The target in these notes was the C2 domain of human C2 domain-containing protein 3, a protein involved in building centrioles and cilia. The binder was a nanobody of 124 residues, which meets its target mainly through three loops, CDR1, CDR2 and CDR3. Everything below, structures and outcomes alike, was computed from models of the two proteins together; nothing was measured. Residues are numbered sequentially along each chain shown.

Target sequence: EPATVTISTPRLWLPIHCVLLAGHNHIHKNTYCYLRYKFYDHEAFWTPLKKPKESVNKKQIMVTFKASKRAEVTRGPSLLWYFREERLEIQVWRAYGNDSVERPHQTDSWIGSAYVDLARLGERSARTLTV

Starting design: QVQLQESGGGLVQAGGSLRLSCATSTHISSNTPMAWFRQAPGKEREFVAVLGSSGGAADYANSVKNRFTISRDNAKNTVYLQMNSLKPEDTAVYYCAALGSGWTLRSRRSYSNWGQGTQVTVSS

Co-folded model of the target and the binder:
Amino acid sequence: EPATVTISTPRLWLPIHCVLLAGHNHIHKNTYCYLRYKFYDHEAFWTPLKKPKESVNKKQIMVTFKASKRAEVTRGPSLLWYFREERLEIQVWRAYGNDSVERPHQTDSWIGSAYVDLARLGERSARTLTV
Amino acid sequence: QVQLQESGGGLVQAGGSLRLSCATSTHISSNTPMAWFRQAPGKEREFVAVLGSSGGAADYANSVKNRFTISRDNAKNTVYLQMNSLKPEDTAVYYCAALGSGWTLRSRRSYSNWGQGTQVTVSS
Repeated sequence: EPATVTISTPRLWLPIHCVLLAGHNHIHKNTYCYLRYKFYDHEAFWTPLKKPKESVNKKQIMVTFKASKRAEVTRGPSLLWYFREERLEIQVWRAYGNDSVERPHQTDSWIGSAYVDLARLGERSARTLTV
Repeated sequence: QVQLQESGGGLVQAGGSLRLSCATSTHISSNTPMAWFRQAPGKEREFVAVLGSSGGAADYANSVKNRFTISRDNAKNTVYLQMNSLKPEDTAVYYCAALGSGWTLRSRRSYSNWGQGTQVTVSS
């Protein structure tokens, strides 16, 4: 049975220390963030690089990705097993500069992952997963 | 080529502590995620912990969370696994690994460079 899963990653909030260089108390001007993840049997997805913005109290940052991935799948035992047994790892990376090299680049840093439960997608026809 | 060498394994009583070390090649970037996996007899290698850069993000298997701590010292090219409150279930060969081209940090298939392993045995 064909189906479409949409994974939406509109924005992310992080403590500011996640993007600081050691010993620094402000964000380097060339700091960018991106997300990467692999859904089921689809090719890996990367968001564009986006600049973090400091919150008013300067203790958090916010990154607006406005990104989504549409994945066409066929419902069946393998997909349902995947939804029940696996979690989607959405990785958050910090980069310096906006060069076009393949990522993750050796100067990039993994700064965290979100693990998203997929079980509710297996219980009904779901069209969107927002993280 | 990239070489990884684990050490620090041994026999320890339940409730004890042990620190594993993994000497890394200078060819591994200090930003490359490094992980520990373990393999009990008759089982597949399972994820234990992963660390990004020094002082960076870390993630742990639920079975070891709050008991194990992964760290790295880039000046010594060494990754550590501090294991506290050890249980007989922690008995396994422990392997360190460097991230390759894979996409899932908890999956052994994401790691391309592995050490030879060090045995940890926890007696009850």

The starting design had no placement on the target that the model could trust, so no starting contacts can be described. Its CDR1 carried N31 and P33, its CDR2 ran through S53 and A57, and its long CDR3 included W103 and L105. Each mutant below was built on the current lead, and its mutations were kept only if it was predicted to bind better.

The first mutant was W103L/L105R, two changes in CDR3. It was a poorer predicted binder than the starting design, which remained the current lead. Neither version gave a reliable pose, so contacts cannot explain the drop. The pair removed a large aromatic ring and introduced a positive charge, and either could have mattered.

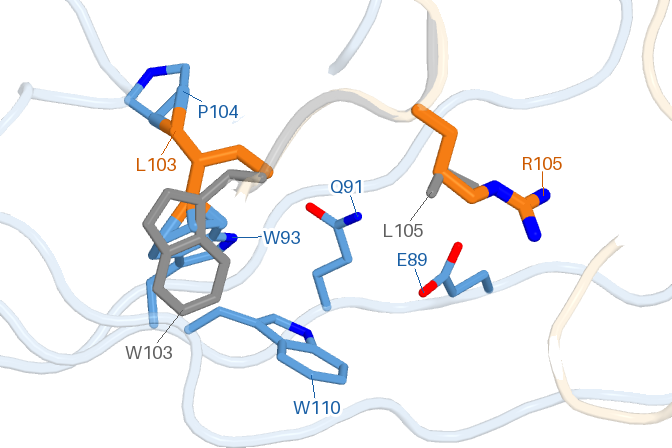
W103L/L105R with target residues E89, Q91, W93, P104 and W110; old side chains are gray, new ones orange and the target's residues blue. Throughout, dashed lines are the polar contacts of just the one model drawn; the description keeps to bonds found in a majority of the models.

Next came P33V/W103F, one mutation in CDR1 and one in CDR3. The predicted effect was positive, and both were carried forward. A readable interface now appeared. V33 rested against the target's W93, while F103 lay against R36, Y37, K38 and Q91, with its backbone hydrogen-bonded to Q91. Two nonpolar side chains meeting a partly aromatic surface probably helped, but the pair was tested together, so neither can claim the gain.

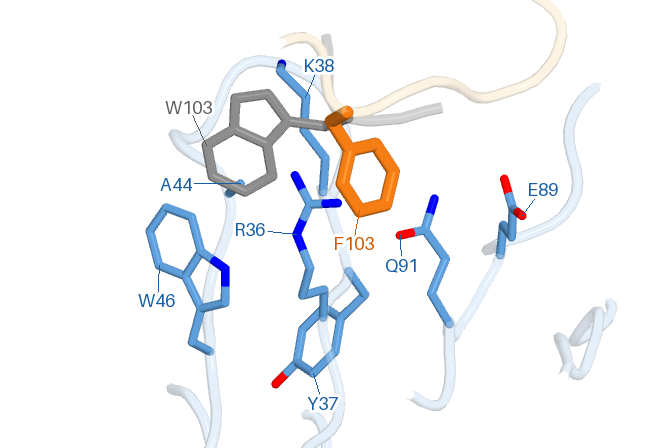
W103F with target residues R36, Y37, K38, A44, W46, E89 and Q91.

The mutant S53R/A58G altered CDR2 at two places. The predicted effect was strongly negative, and the current lead stood. Before the change, S53 hydrogen-bonded to the target's S109 and A58 lightly met W110. Afterwards the model found no dependable pose. Arginine is much larger than serine and may not have fitted where S53 sat.

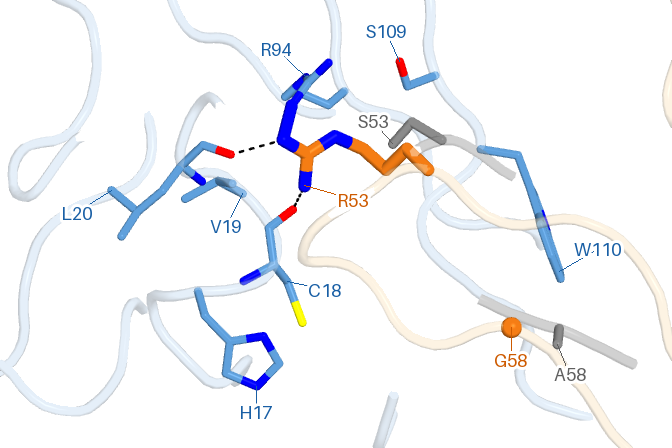
S53R/A58G with target residues H17, C18, V19, L20, R94, S109 and W110.

N31D/S53N/F103N touched all three loops. It was a much poorer predicted binder, so nothing was kept. In the current lead, N31 lightly met R94, T107, D108 and S109, S53 held its hydrogen bond to S109, and F103 covered R36, Y37, K38 and Q91. None of these contacts could be read reliably in the mutant. Losing the aromatic ring at 103 is a likely contributor, though three mutations were made at once.

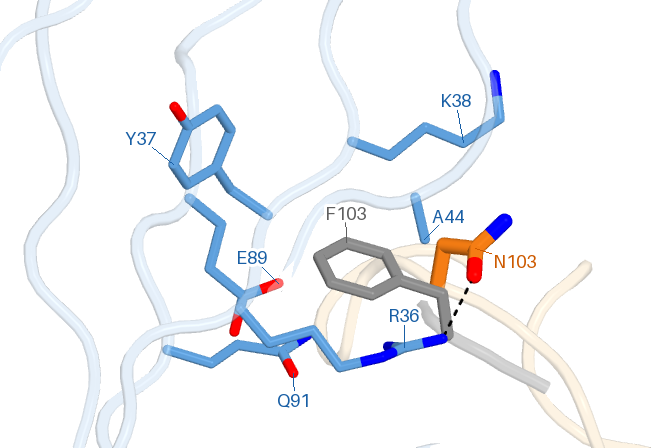
F103N with target residues R36, Y37, K38, A44, E89 and Q91.

In S29N/N31K/R106M, two mutations fell in CDR1 and one in CDR3. This was a poorer predicted binder, and the lead was unchanged. The original residues made only light contacts: S29 with Q106, N31 with R94, T107, D108 and S109, and R106 with Y115. The mutant had no trustworthy pose. Lysine's positive charge near the target's R94 may have been unfavorable.

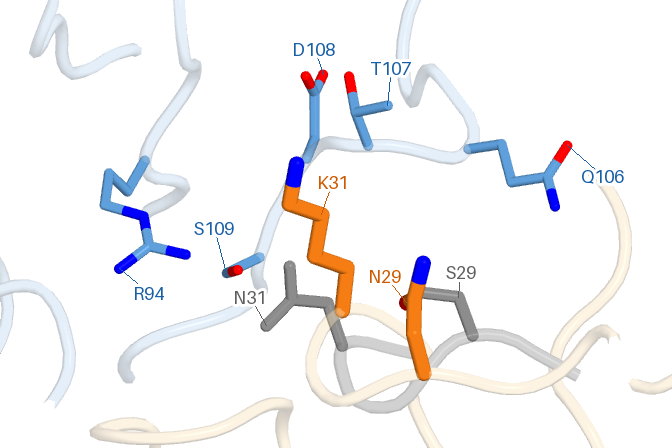
S29N/N31K with target residues R94, Q106, T107, D108 and S109.

G102W/F103S changed two neighbors in CDR3. The predicted effect was negative, and the current lead held. G102 had grazed R36, next to the broad contact made by F103 and its backbone bond to Q91. The mutant lost a confident placement. Serine has no ring to cover that surface, which may be part of the reason; the bulky tryptophan beside it is another suspect.

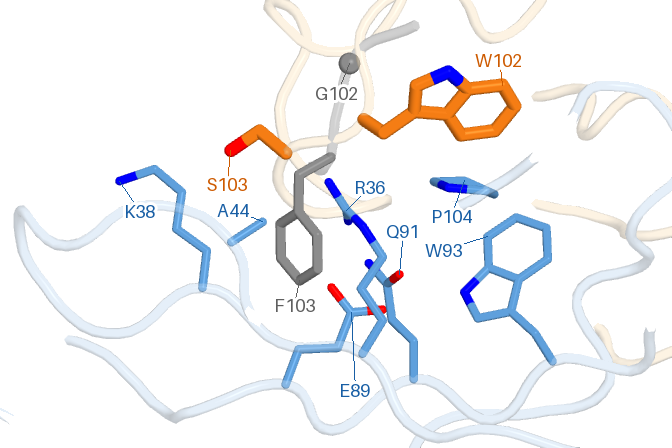
G102W/F103S with target residues R36, K38, A44, E89, Q91, W93 and P104.

The next mutant, G102P/L105N, also lay in CDR3. It was a far poorer predicted binder, and neither mutation was kept. L105 had sat against Q91 and W110, with G102 close to R36, and no dependable contacts replaced them. Asparagine is polar where leucine had offered a nonpolar face to W110, a plausible source of some of the loss.

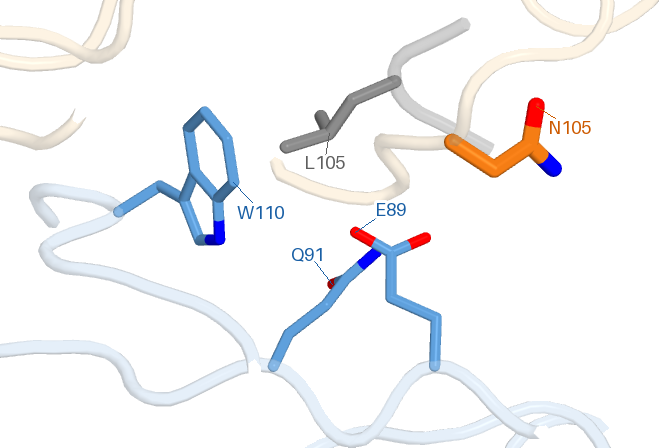
L105N with target residues E89, Q91 and W110.

V33Y/A57L enlarged one side chain in CDR1 and one in CDR2. The predicted effect was strongly negative, and the lead stayed put. V33 had touched W93 and A57 had touched W110, both snugly, but the mutant yielded no reliable pose. The added bulk may have crowded these close contacts; the data cannot say at which position.

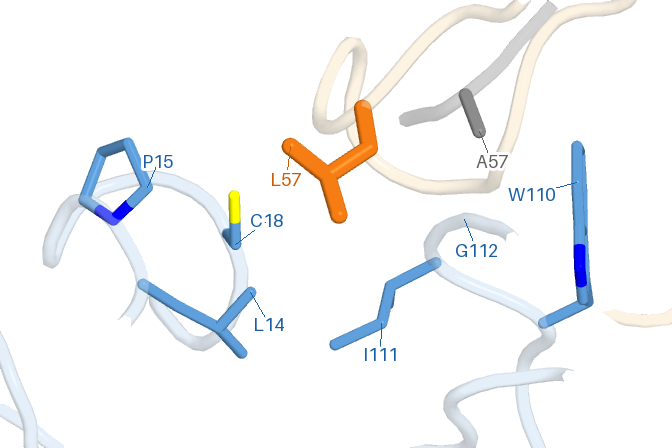
A57L with target residues L14, P15, C18, W110, I111 and G112.

A58T/T104K paired a CDR2 mutation with one in CDR3. This mutant was a better predicted binder and became the current lead. T58 met W110 as lightly as A58 had. T104 had made no steady contact, whereas K104 came near E86 and E89, and F103 now also reached E89. A positive charge facing two negative ones is a reasonable explanation, although A58T was not tested separately.

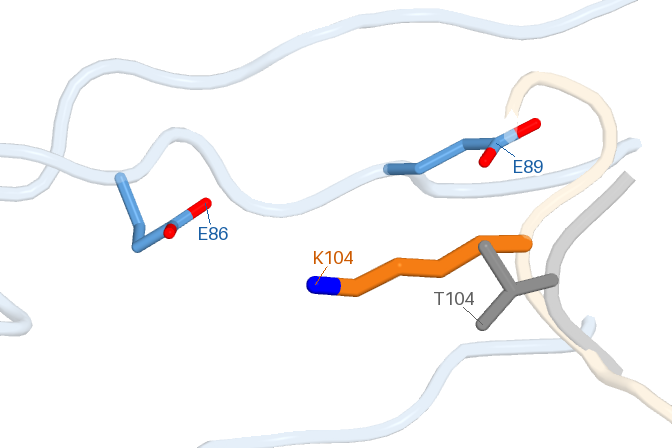
T104K with target residues E86 and E89.

N31H/G56Y/L99G put one mutation in each loop. The predicted effect was strongly positive, and all three were carried forward. N31 had hydrogen-bonded through its side chain to the backbone of T107, and also to S109. H31 instead lay against H105 and Q106, with its backbone paired to those of Q106 and D108. The unchanged S30 now bonded through its side chain to the backbones of Q106, T107 and D108. Y56 only grazed H17, and position 99 made no steady contact before or after. F103 gave up E89 and Q91. The new CDR1 bonding probably accounts for much of the gain, but the three mutations were not separated.

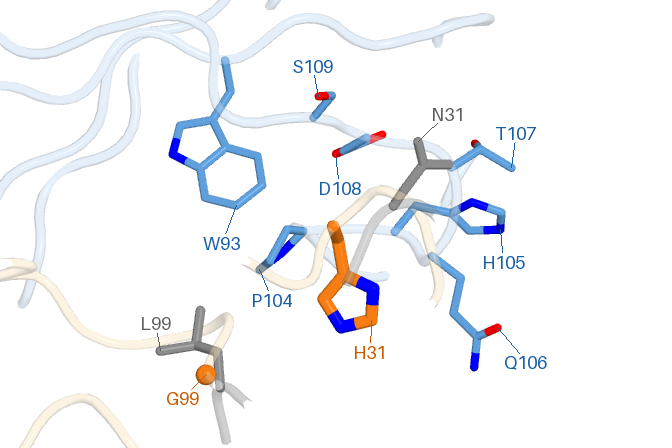
N31H/L99G with target residues W93, P104, H105, Q106, T107, D108 and S109.

F103T/L105I followed in CDR3. It was a much poorer predicted binder, and the lead did not change. F103 had been lying against R36, Y37, K38, A44 and W46, and L105 against E89, Q91 and W110, with a backbone hydrogen bond to E89. In the mutant the nanobody settled elsewhere: T103 just reached E86, while I105 sat by S78 and W81 and bonded to S78 through its backbone. Without the ring at 103, the original site may have lost its hold.

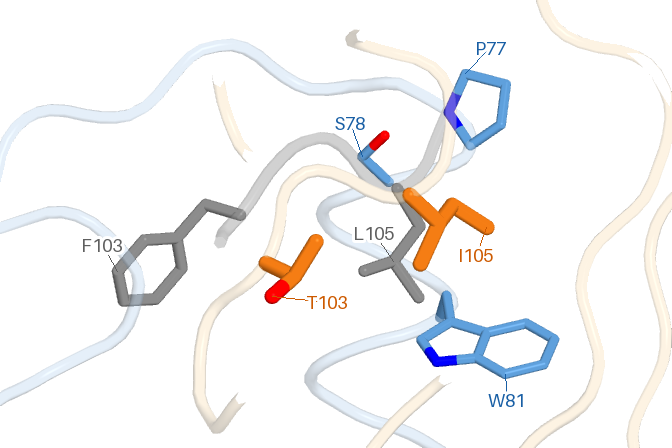
F103T/L105I, with the old binder laid onto the new pose, and target residues P77, S78 and W81.

S54N/F103N joined a CDR2 mutation to one in CDR3. The predicted effect was strongly negative, and neither was kept. S54 had only skimmed S109, while F103 filled its site among R36, Y37, K38, A44 and W46. The mutant had no pose to trust. Asparagine is small and polar beside phenylalanine, so the lost ring is again a likely cause, not a proven one.

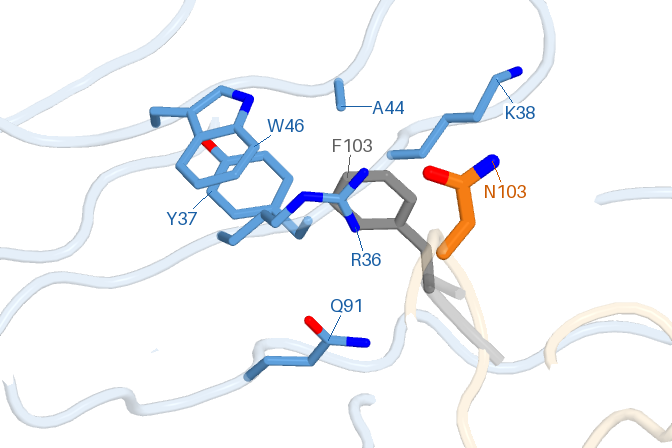
F103N with target residues R36, Y37, K38, A44, W46 and Q91.

S101Y/F103W placed two aromatic side chains in CDR3. Its predicted binding was about the same as the lead's, so the current lead was retained. Y101 gained a backbone hydrogen bond to R36 and lay against P104, where S101 had lightly touched R36. W103 covered the same five residues as F103. Keeping an aromatic ring at 103 probably preserved that contact, while the additions at 101 brought no visible benefit.

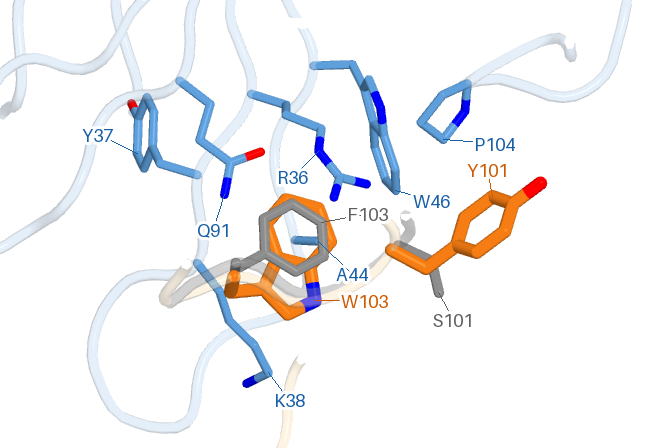
S101Y/F103W with target residues R36, Y37, K38, A44, W46, Q91 and P104.

S30R/Y56G changed CDR1 and CDR2. It was a poorer predicted binder, leaving the lead in place. S30 had paired its backbone with that of Q106, bonded through its side chain to the backbones of Q106, T107 and D108, and rested on T107. R30 kept only a slight touch on Q106. Y56 had grazed H17, and G56 touched nothing steadily. The lost bonding at 30 is the likelier reason, since arginine is far bulkier than serine.

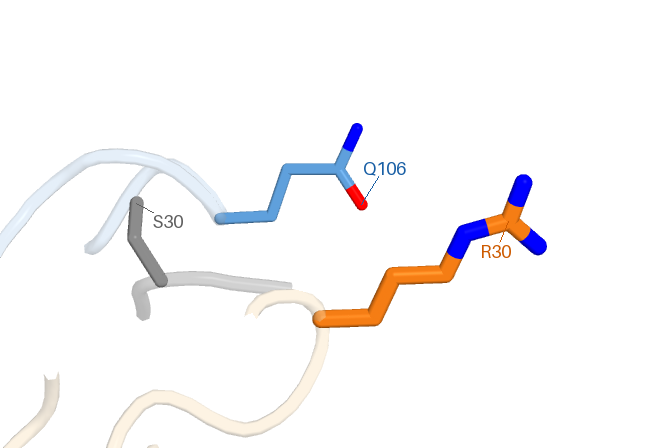
S30R, with the old binder laid onto the new pose, and target residue Q106.

A57S/T58R altered two adjacent CDR2 residues. The predicted effect was strongly negative, and the lead was kept. Yet S57 stayed against W110 and I111 and even added side-chain hydrogen bonds to their backbones, and R58 met W110 as lightly as T58 had. H31 exchanged its backbone pairing with Q106 for a side-chain bond to the backbone there. These contacts do not explain so large a drop.

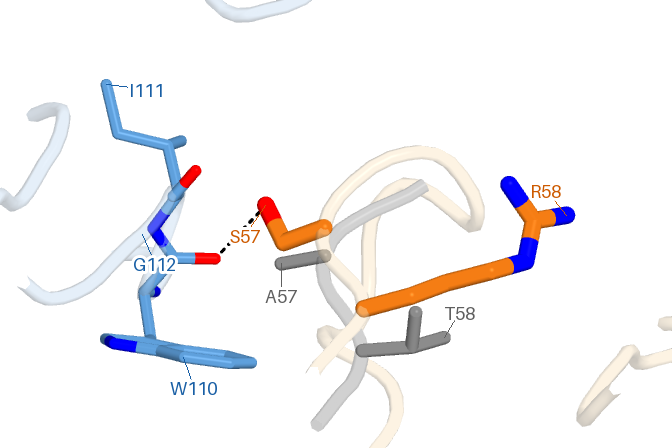
A57S/T58R with target residues W110, I111 and G112.

No mutant was tried after that one, so the overall best was the lead established by N31H/G56Y/L99G, which also carried P33V, W103F, A58T and T104K. It was a far better predicted binder than the starting design, with a confident modeled interface. Whether it truly binds is unknown.

Best design: QVQLQESGGGLVQAGGSLRLSCATSTHISSHTVMAWFRQAPGKEREFVAVLGSSGYATDYANSVKNRFTISRDNAKNTVYLQMNSLKPEDTAVYYCAAGGSGFKLRSRRSYSNWGQGTQVTVSS

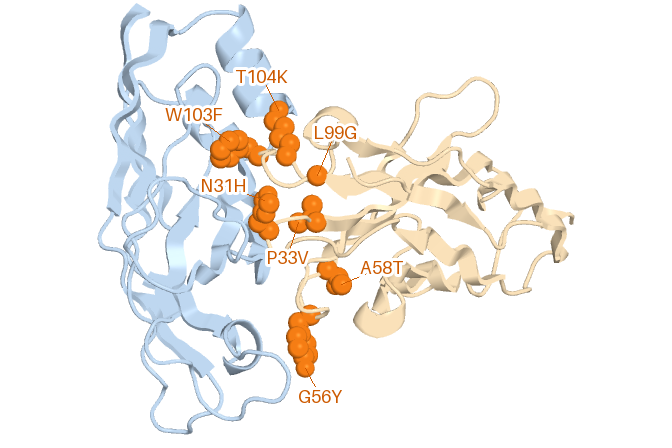
The whole complex, target pale blue and binder pale orange, with side chains that differ from the starting design as orange spheres.

What does this target want from a binder? At position 103, the predictions favor an aromatic side chain over R36, Y37, K38, A44 and W46. Phenylalanine and tryptophan came out about equal when S101Y accompanied the tryptophan, while every mutant with leucine, asparagine, serine or threonine there did worse, always alongside other mutations. Leucine at 105 suits the patch of E89, Q91 and W110; arginine, asparagine and isoleucine all appeared in losing pairs. Lysine at 104 is favored opposite the acidic E86, with which it formed a salt bridge in the best model.

In CDR1, a small, hydrogen-bonding serine at 30 and histidine at 31 suit the loop from H105 to D108, whereas aspartate or lysine at 31 came with losses. Valine at 33, against W110 in the best model, looks preferable to tyrosine. In CDR2, keep serine at 53 for S109 and small alanine at 57 for W110 and I111, and be wary of arginine at 58. G102, whose backbone bonds to R36 and Q91, is best left as glycine. Most of these cautions rest on combined mutations, so single changes would be the natural way to test them.